# Designing a nanobody against the VapC45 PIN like domain-containing protein

The target is the VapC45 PIN like domain-containing protein.

Target sequence: MIIGFDYWQVLSHYPDEISTLEAALFQDHETHFISAVGNSRRGSVTAEVLKIIPEFDPENVHEVVFKHARESPELKLAKCKELGITMFFDDRTDVVDLLNQNGVLAFRVPRKKRGQSDIDAERK

Starting nanobody: DVQLVESGGGLVQPGGSLRLSCAASESISSIKNIAWYRQGPGEQRELVAVIYKDYPPKYADSVKGRFTISRDNAKNMVYLLMSNLRPEDTAVYYCNRGRGEPWGQGTQVTVSS

Predicted structure:
Amino acid sequence: MIIGFDYWQVLSHYPDEISTLEAALFQDHETHFISAVGNSRRGSVTAEVLKIIPEFDPENVHEVVFKHARESPELKLAKCKELGITMFFDDRTDVVDLLNQNGVLAFRVPRKKRGQSDIDAERK
Amino acid sequence: DVQLVESGGGLVQPGGSLRLSCAASESISSIKNIAWYRQGPGEQRELVAVIYKDYPPKYADSVKGRFTISRDNAKNMVYLLMSNLRPEDTAVYYCNRGRGEPWGQGTQVTVSS
Repeated sequence: MIIGFDYWQVLSHYPDEISTLEAALFQDHETHFISAVGNSRRGSVTAEVLKIIPEFDPENVHEVVFKHARESPELKLAKCKELGITMFFDDRTDVVDLLNQNGVLAFRVPRKKRGQSDIDAERK
Repeated sequence: DVQLVESGGGLVQPGGSLRLSCAASESISSIKNIAWYRQGPGEQRELVAVIYKDYPPKYADSVKGRFTISRDNAKNMVYLLMSNLRPEDTAVYYCNRGRGEPWGQGTQVTVSS
């Protein structure tokens, strides 16, 4: 299978769980990260993935650039079709619903509320 | 399918330098990433450096600024140049594609006065 993961609210907020799952799936499957980014944040997601999974192939990290955030579900679907992804993990209900309607088995990852330590780190 | 063989280890004094070699059995120009790992006595194997096809190399914080990973596609070699060596760099060093690939015998690096 070819399996995809979102970065934001997926690997970013569940780094231990998602990296462990990705590593297990990678044994027998092809894995990718797909993140929708605004133009001002282009090129940042690969570096973030490699902080958590240094052995990950940076060629398998994909940024889809949106002008408006509402474009994100269709841009992610198009990338999934391009790569032949048949399973995907995302926190957004609109993405998951669109993918499931279009032949990609999508799983919703619960959005994680920011913990007190995350709030403290931002104030520093 | 691809076999990686480590060499170039040895005994060196603190502050010294050493270059490790990783010889590949097939062309490395198509291999996307190769990494160096190390394992000290009774320790878990840890990532040291990764070289990618088209991305800047990454280093463990403990070796950043002291170690340099490089590749020579013509010779099918990946190198780890270790400078300013410290006793804590003492380990068996392995090169591997990672992610479930079989480990070689490694090459011993010993940093001692």

All structures and effects of sequence changes described here are computed predictions, not measurements.

## CDR3 and the target helix at Glu22

The first variant carries N33Y and R99V, and its predicted affinity falls far below that of the starting design. Originally, Asn33 in the binder's CDR1 loop hydrogen-bonds to the backbone of target Glu55. Arg99 in CDR3 forms a salt bridge with target Glu22 and lies against target Phe26 and Glu55. The variant cannot be placed reliably on the target, so its new contacts are unknown, and the effects of the two replacements cannot yet be separated.

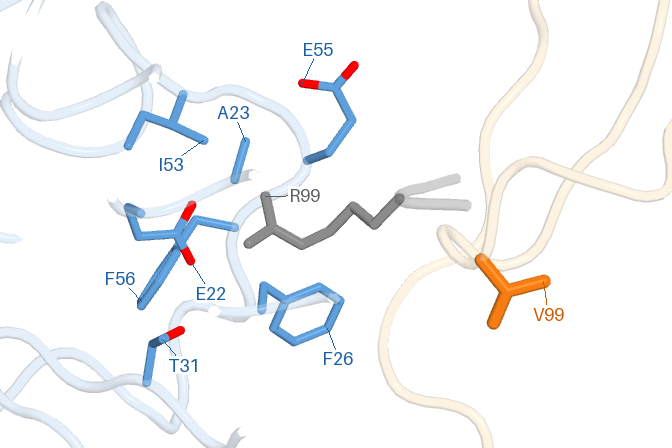
R99V, with the variant laid onto the earlier pose near target Glu22, Phe26 and Glu55; the old side chain is gray, the new one orange and the target's residues blue. The close-ups each come from a single predicted structure, whose polar contacts are dashed; the discussion ignores those that don't recur across predictions.

Where R99V is made alone, the binder's predicted affinity drops steeply, again with no dependable binding position. Arginine offers a positive charge at the end of a long chain that can rest against an aromatic ring. Valine, short and neutral, presumably can neither pair with target Glu22 nor cover Phe26 as well. The starting design is kept.

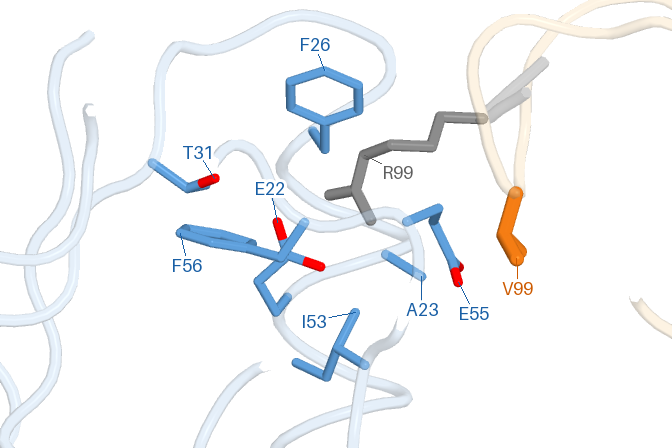
R99V beside target Glu22, Phe26 and Glu55.

## Charged side chains across the binding loops

Under the K32S and K58R variant, interaction with the target is predicted to be favoured. Binder Lys32 in CDR1 forms salt bridges with target Asp57 and Glu59; the smaller Ser32 instead hydrogen-bonds to Asp57 and fits against target Pro58 and Glu59. In CDR2, Lys58 touches target Leu50, whereas Arg58 also bonds to that residue's backbone and reaches target Lys51 and Pro54.

The neighbours adjust too. Binder Lys53 takes over the salt bridge to target Glu59, binder Asp54 no longer sits close to that like charge, and binder Asn33 gains a hydrogen bond to the backbone of target Phe56. A closer fit may explain the gain, though neither replacement can be credited alone. Both are carried forward.

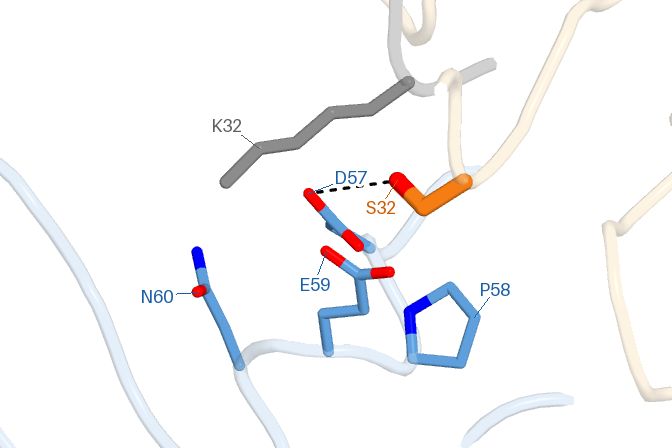
K32S beside target Asp57, Pro58 and Glu59.

The binder is next altered by K53R and R99Q. Its predicted grip on the target is thereby greatly loosened, and no trustworthy arrangement of the complex emerges. Arginine retains the charge that binder Lys53 offers to target Glu59, but glutamine removes the charge facing target Glu22. R99Q is therefore the likelier cause, and neither replacement is kept.

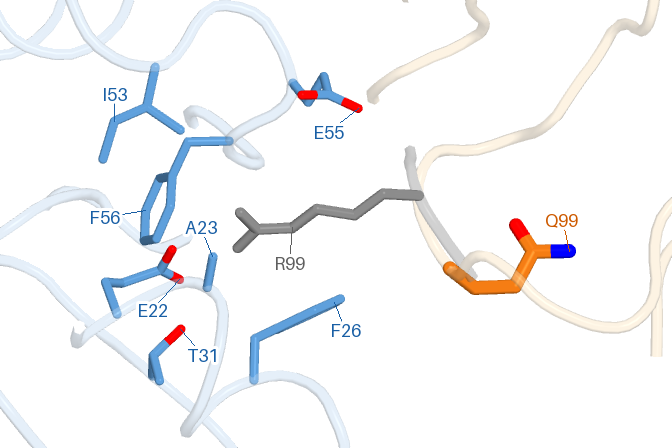
R99Q, with the variant laid onto the earlier pose near target Glu22, Phe26 and Glu55.

Due to Y52F, Y55L and R99W, the modelled interaction is severely undermined. In the best design so far, the CDR2 residues Tyr52 and Tyr55 both cover target Leu50 and Pro58. Tyr52 also hydrogen-bonds to the backbone of target Pro54, and Tyr55 reaches target Thr46. Tryptophan could in principle stack on target Phe26, but it cannot form a salt bridge. With the binder's position uncertain, the loss cannot be divided among the replacements.

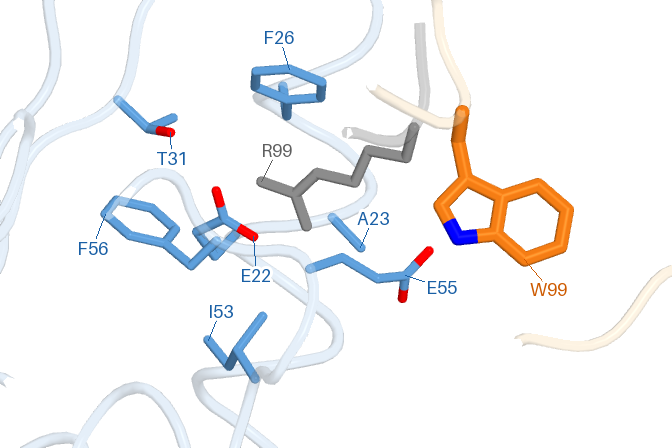
R99W, with the variant laid onto the earlier pose near target Glu22, Phe26 and Glu55.

Grafting S32G, K53R and R99K onto the best design so far greatly loosens its predicted grip and leaves the mode of binding unresolved. Glycine removes the hydroxyl that bonds to target Asp57, while the other replacements conserve the charges facing target Glu59 and Glu22. Lysine may be a poor substitute for the flat guanidinium group of binder Arg99, but the accompanying changes prevent a firm conclusion.

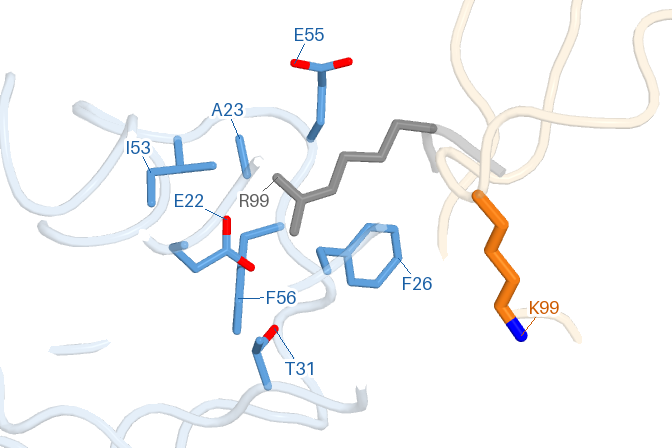
R99K, with the variant laid onto the earlier pose near target Glu22, Phe26 and Glu55.

## The surfaces around target Leu50 and Phe26

For the variant with Y52K and Y55N, predicted affinity is sharply down. The binder moves to a different position, where its Lys52 forms a salt bridge with target Glu30 and its Asn55 only grazes that residue. These polar side chains probably cannot replace aromatic rings on the nonpolar surface of target Leu50 and Pro58. A new salt bridge is thus no guarantee of a better design.

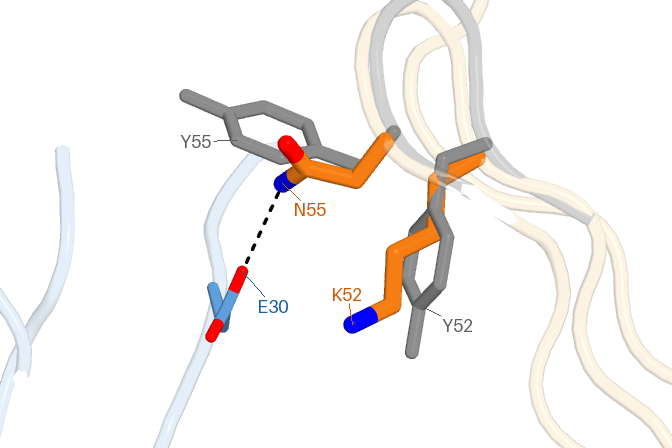
Y52K and Y55N near target Glu30, with the old binder laid onto the new pose.

Where R99N is made, the binder's computed affinity falls a long way. Asn99 still rests against target Phe26, but the salt bridge to target Glu22 and the contact with target Glu55 are gone. Because this replacement stands alone, it suggests that touching the ring is insufficient without arginine's charge and reach. Binder Arg99 stays.

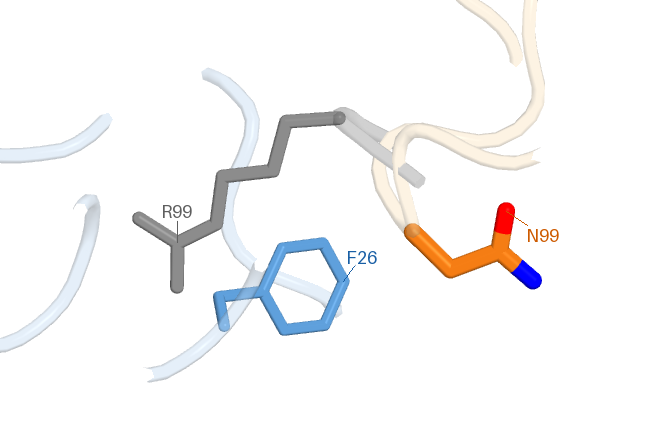
R99N near target Phe26, with the old binder laid onto the new pose.

## CDR1 and CDR2 along the target loop

Under the S32T, N33S and Y52F variant, binding is predicted to be strongly disfavoured. Binder Thr32 still bonds to target Asp57 but leaves Pro58 and Glu59. Binder Ser33 keeps the hydrogen bond to the target backbone at Glu55 and loses that at Phe56. Binder Phe52 preserves the ring contacts but has no hydroxyl to offer the backbone of target Pro54.

Elsewhere, binder Lys53 loses its salt bridge, and binder Arg58 withdraws from target Lys51 and Pro54. Several conservative changes appear to add up to a large loss, and none is retained.

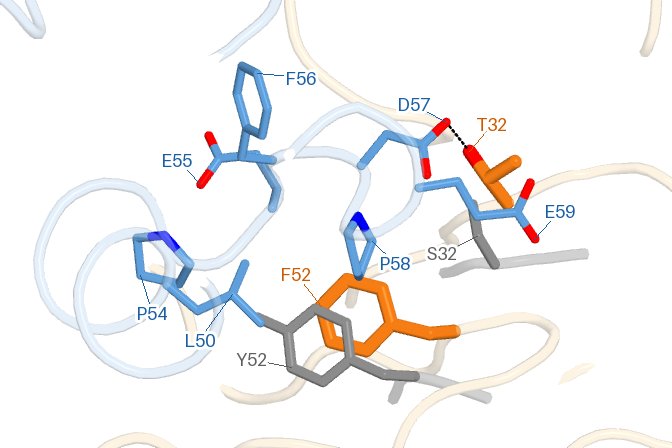
Y52F and S32T beside target Leu50 and the loop from Pro54 to Glu59.

The binder is then altered by N33V, Y52F and Y55D. Its modelled grip is thereby much weakened. Binder Val33 touches target Asp57 but gives up asparagine's bonds to the backbone, and Phe52 again lacks the bond to target Pro54. Binder Asp55 scarcely reaches target Pro58, abandoning Thr46 and Leu50, and its charge probably suits this acidic neighbourhood poorly. A new contact between binder Val50 and target Glu55 does not rescue the variant.

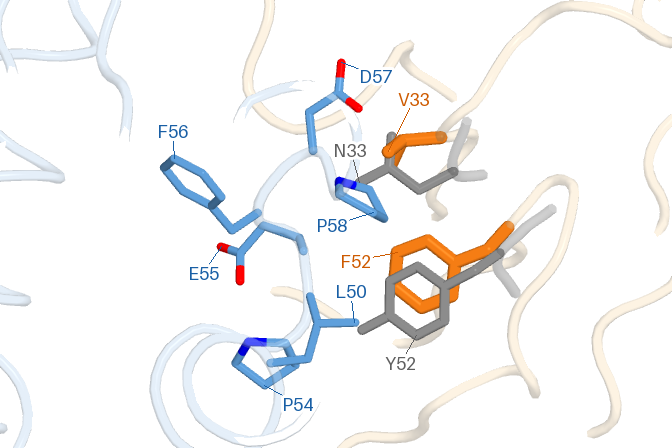
Y52F and N33V beside target Leu50 and the loop from Pro54 to Pro58.

Due to S30H, N33L and R58Y, the predicted interaction is reinforced. In CDR1, His30 only brushes target Glu59, as serine does. Leu33 exchanges asparagine's hydrogen bonds for light contact along the target loop from Glu55 to Pro58. Binder Tyr58 rests on target Pro54, losing arginine's contacts with target Leu50 and Lys51.

The contacts do not readily explain the gain. Aromatic rings often sit well on proline, and leucine is easier to remove from water than asparagine, but these are only possible reasons. All three replacements are carried forward.

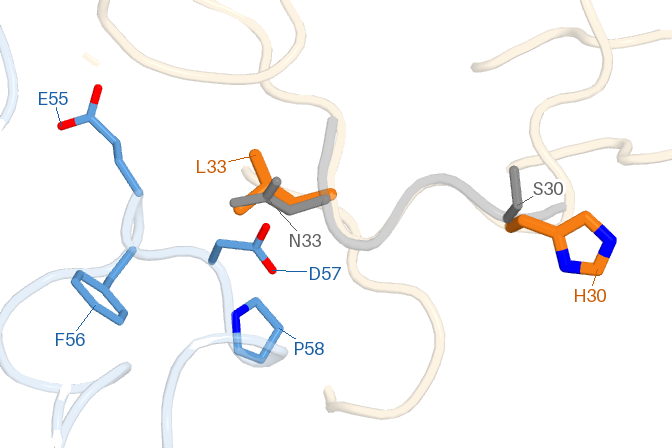
N33L and S30H, with target Glu55, Phe56, Asp57 and Pro58.

Grafting S32Y onto the best design so far loosens its expected grip. Binder Tyr32 still lies against target Pro58 and Glu59, but hydrogen-bonds to Glu59 instead of Asp57. Binder Leu33 gains contact with target Glu55, while binder Tyr52 loses target Pro58. The large ring seems to disturb its neighbours' fit, and Ser32 is kept.

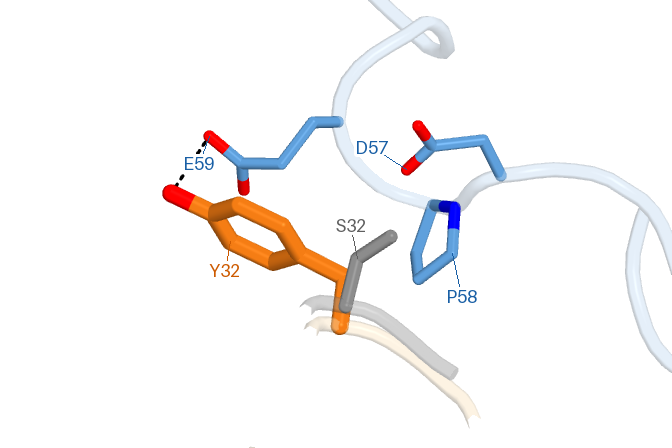
S32Y beside target Asp57, Pro58 and Glu59.

For the reversion H30S, predicted affinity is essentially flat. Binder His30 makes only glancing contact with target Glu59, and Ser30 makes no lasting contact. The earlier gain therefore probably comes from N33L, R58Y or both. The best design so far retains His30.

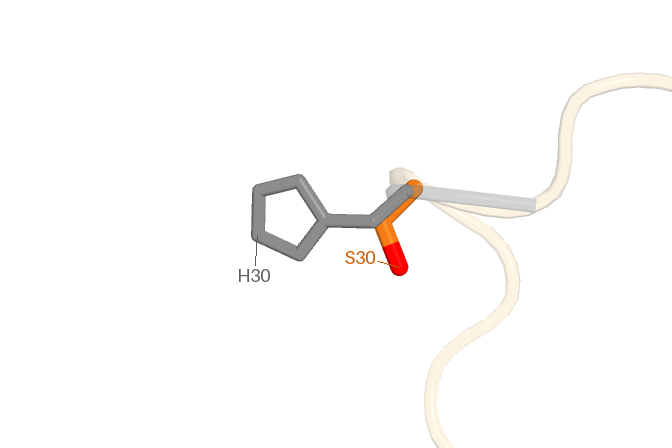
H30S, with no target residue close enough to be drawn.

Where S32T and Y58R are made, the binder's predicted affinity declines. Thr32 reproduces serine's contacts, whereas binder Arg58 touches target Lys51 in place of the Pro54 that tyrosine covers. Losing the proline contact is a plausible cause, although a cost from threonine's extra methyl group cannot be excluded. Neither replacement is kept.

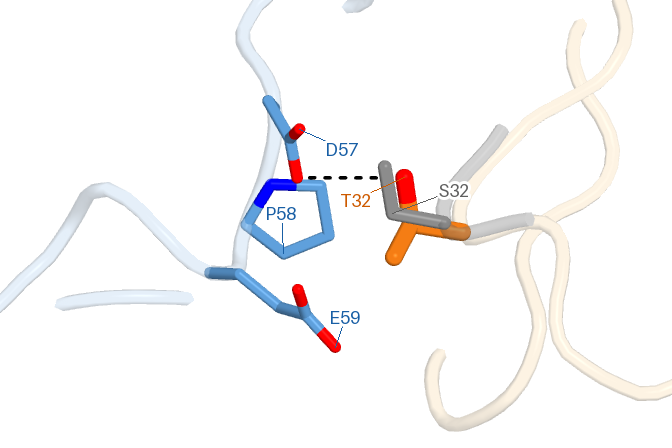
S32T beside target Asp57, Pro58 and Glu59.

## The CDR3 edge and the CDR2 face

Under the G100Q variant, interaction with the target is expected to be favoured. Gly100 in CDR3 has no persistent contact, and Gln100 just reaches target Phe26. Meanwhile, binder Leu33 settles against target Glu55 and Asp57. Since the direct contact is so faint, the benefit may be indirect, with the loss of a flexible glycine steadying the loop beside binder Arg99. This variant becomes the best design so far.

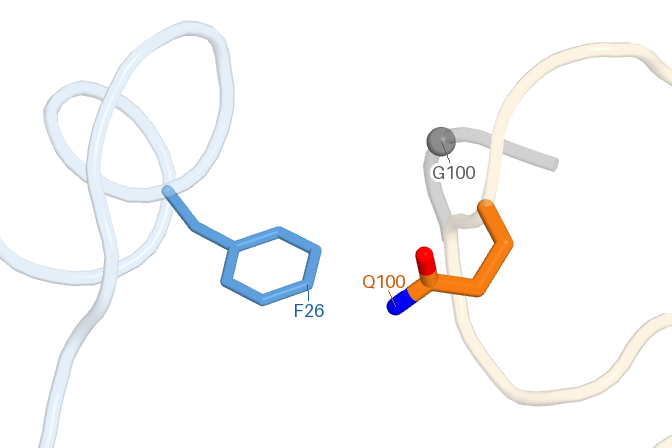
G100Q beside target Phe26.

The binder is altered by Y52S and Y58I. Its predicted grip is thereby greatly loosened. Binder Ile58 maintains contact with target Pro54 and adds Leu50. Binder Ser52, however, holds no stable contact, forfeiting both the packing against target Leu50 and Pro58 and the backbone bond at Pro54. Y52S is the likelier cause, though it is not isolated, and the variant is set aside.

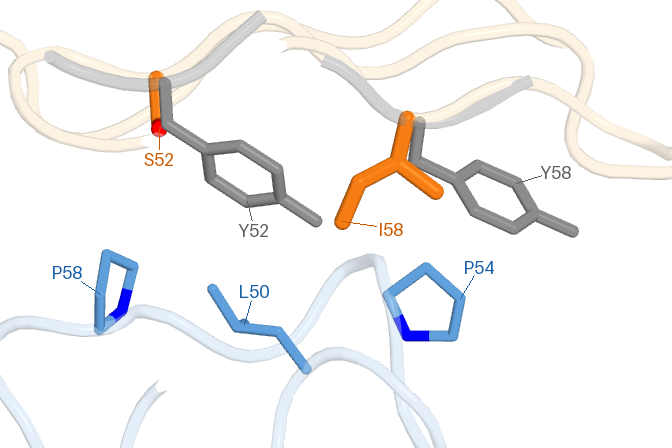
Y52S and Y58I beside target Leu50, Pro54 and Pro58.

## The whole interface

The best design overall is the G100Q variant, which differs from the start by S30H, K32S, N33L, K58Y and G100Q. It is predicted to bind far better than the starting nanobody, and its interface is modelled with confidence.

Final sequence: DVQLVESGGGLVQPGGSLRLSCAASESISHISLIAWYRQGPGEQRELVAVIYKDYPPYYADSVKGRFTISRDNAKNMVYLLMSNLRPEDTAVYYCNRGRQEPWGQGTQVTVSS

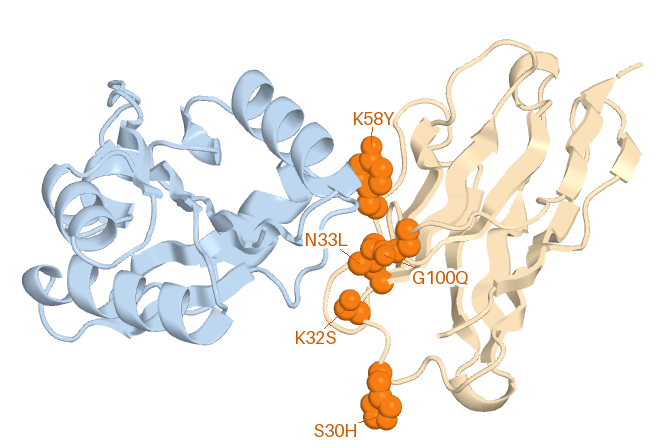
The final complex, with the target pale blue, the binder pale orange and the side chains that differ from the start as orange spheres.

The predictions favour arginine at binder position 99, where it pairs with target Glu22 and lies against Phe26 and Glu55. They also favour tyrosines at binder positions 52 and 55 over target Leu50 and Pro58, with Tyr52 bonding to the target backbone. Every variant that replaces one of these residues fares far worse, although only Arg99 is changed in isolation.

Along the target loop, the preferred binder has a small hydrogen-bonding serine at 32, together with leucine at 33 and tyrosine at 58, whose separate contributions remain uncertain. Glutamine is preferred to glycine at 100, while serine and histidine serve about equally at 30. Binder Val50 and the framework residues Tyr37 and Leu47 complete the surface around target Pro54 and Glu55, but are never varied.

The predictions argue against a short neutral side chain at binder position 99, a bulky ring at 32, and small polar or charged residues in place of Tyr52 and Tyr55. They favour a binder that keeps its salt bridge to target Glu22 and covers the target's exposed leucine and prolines with aromatic rings.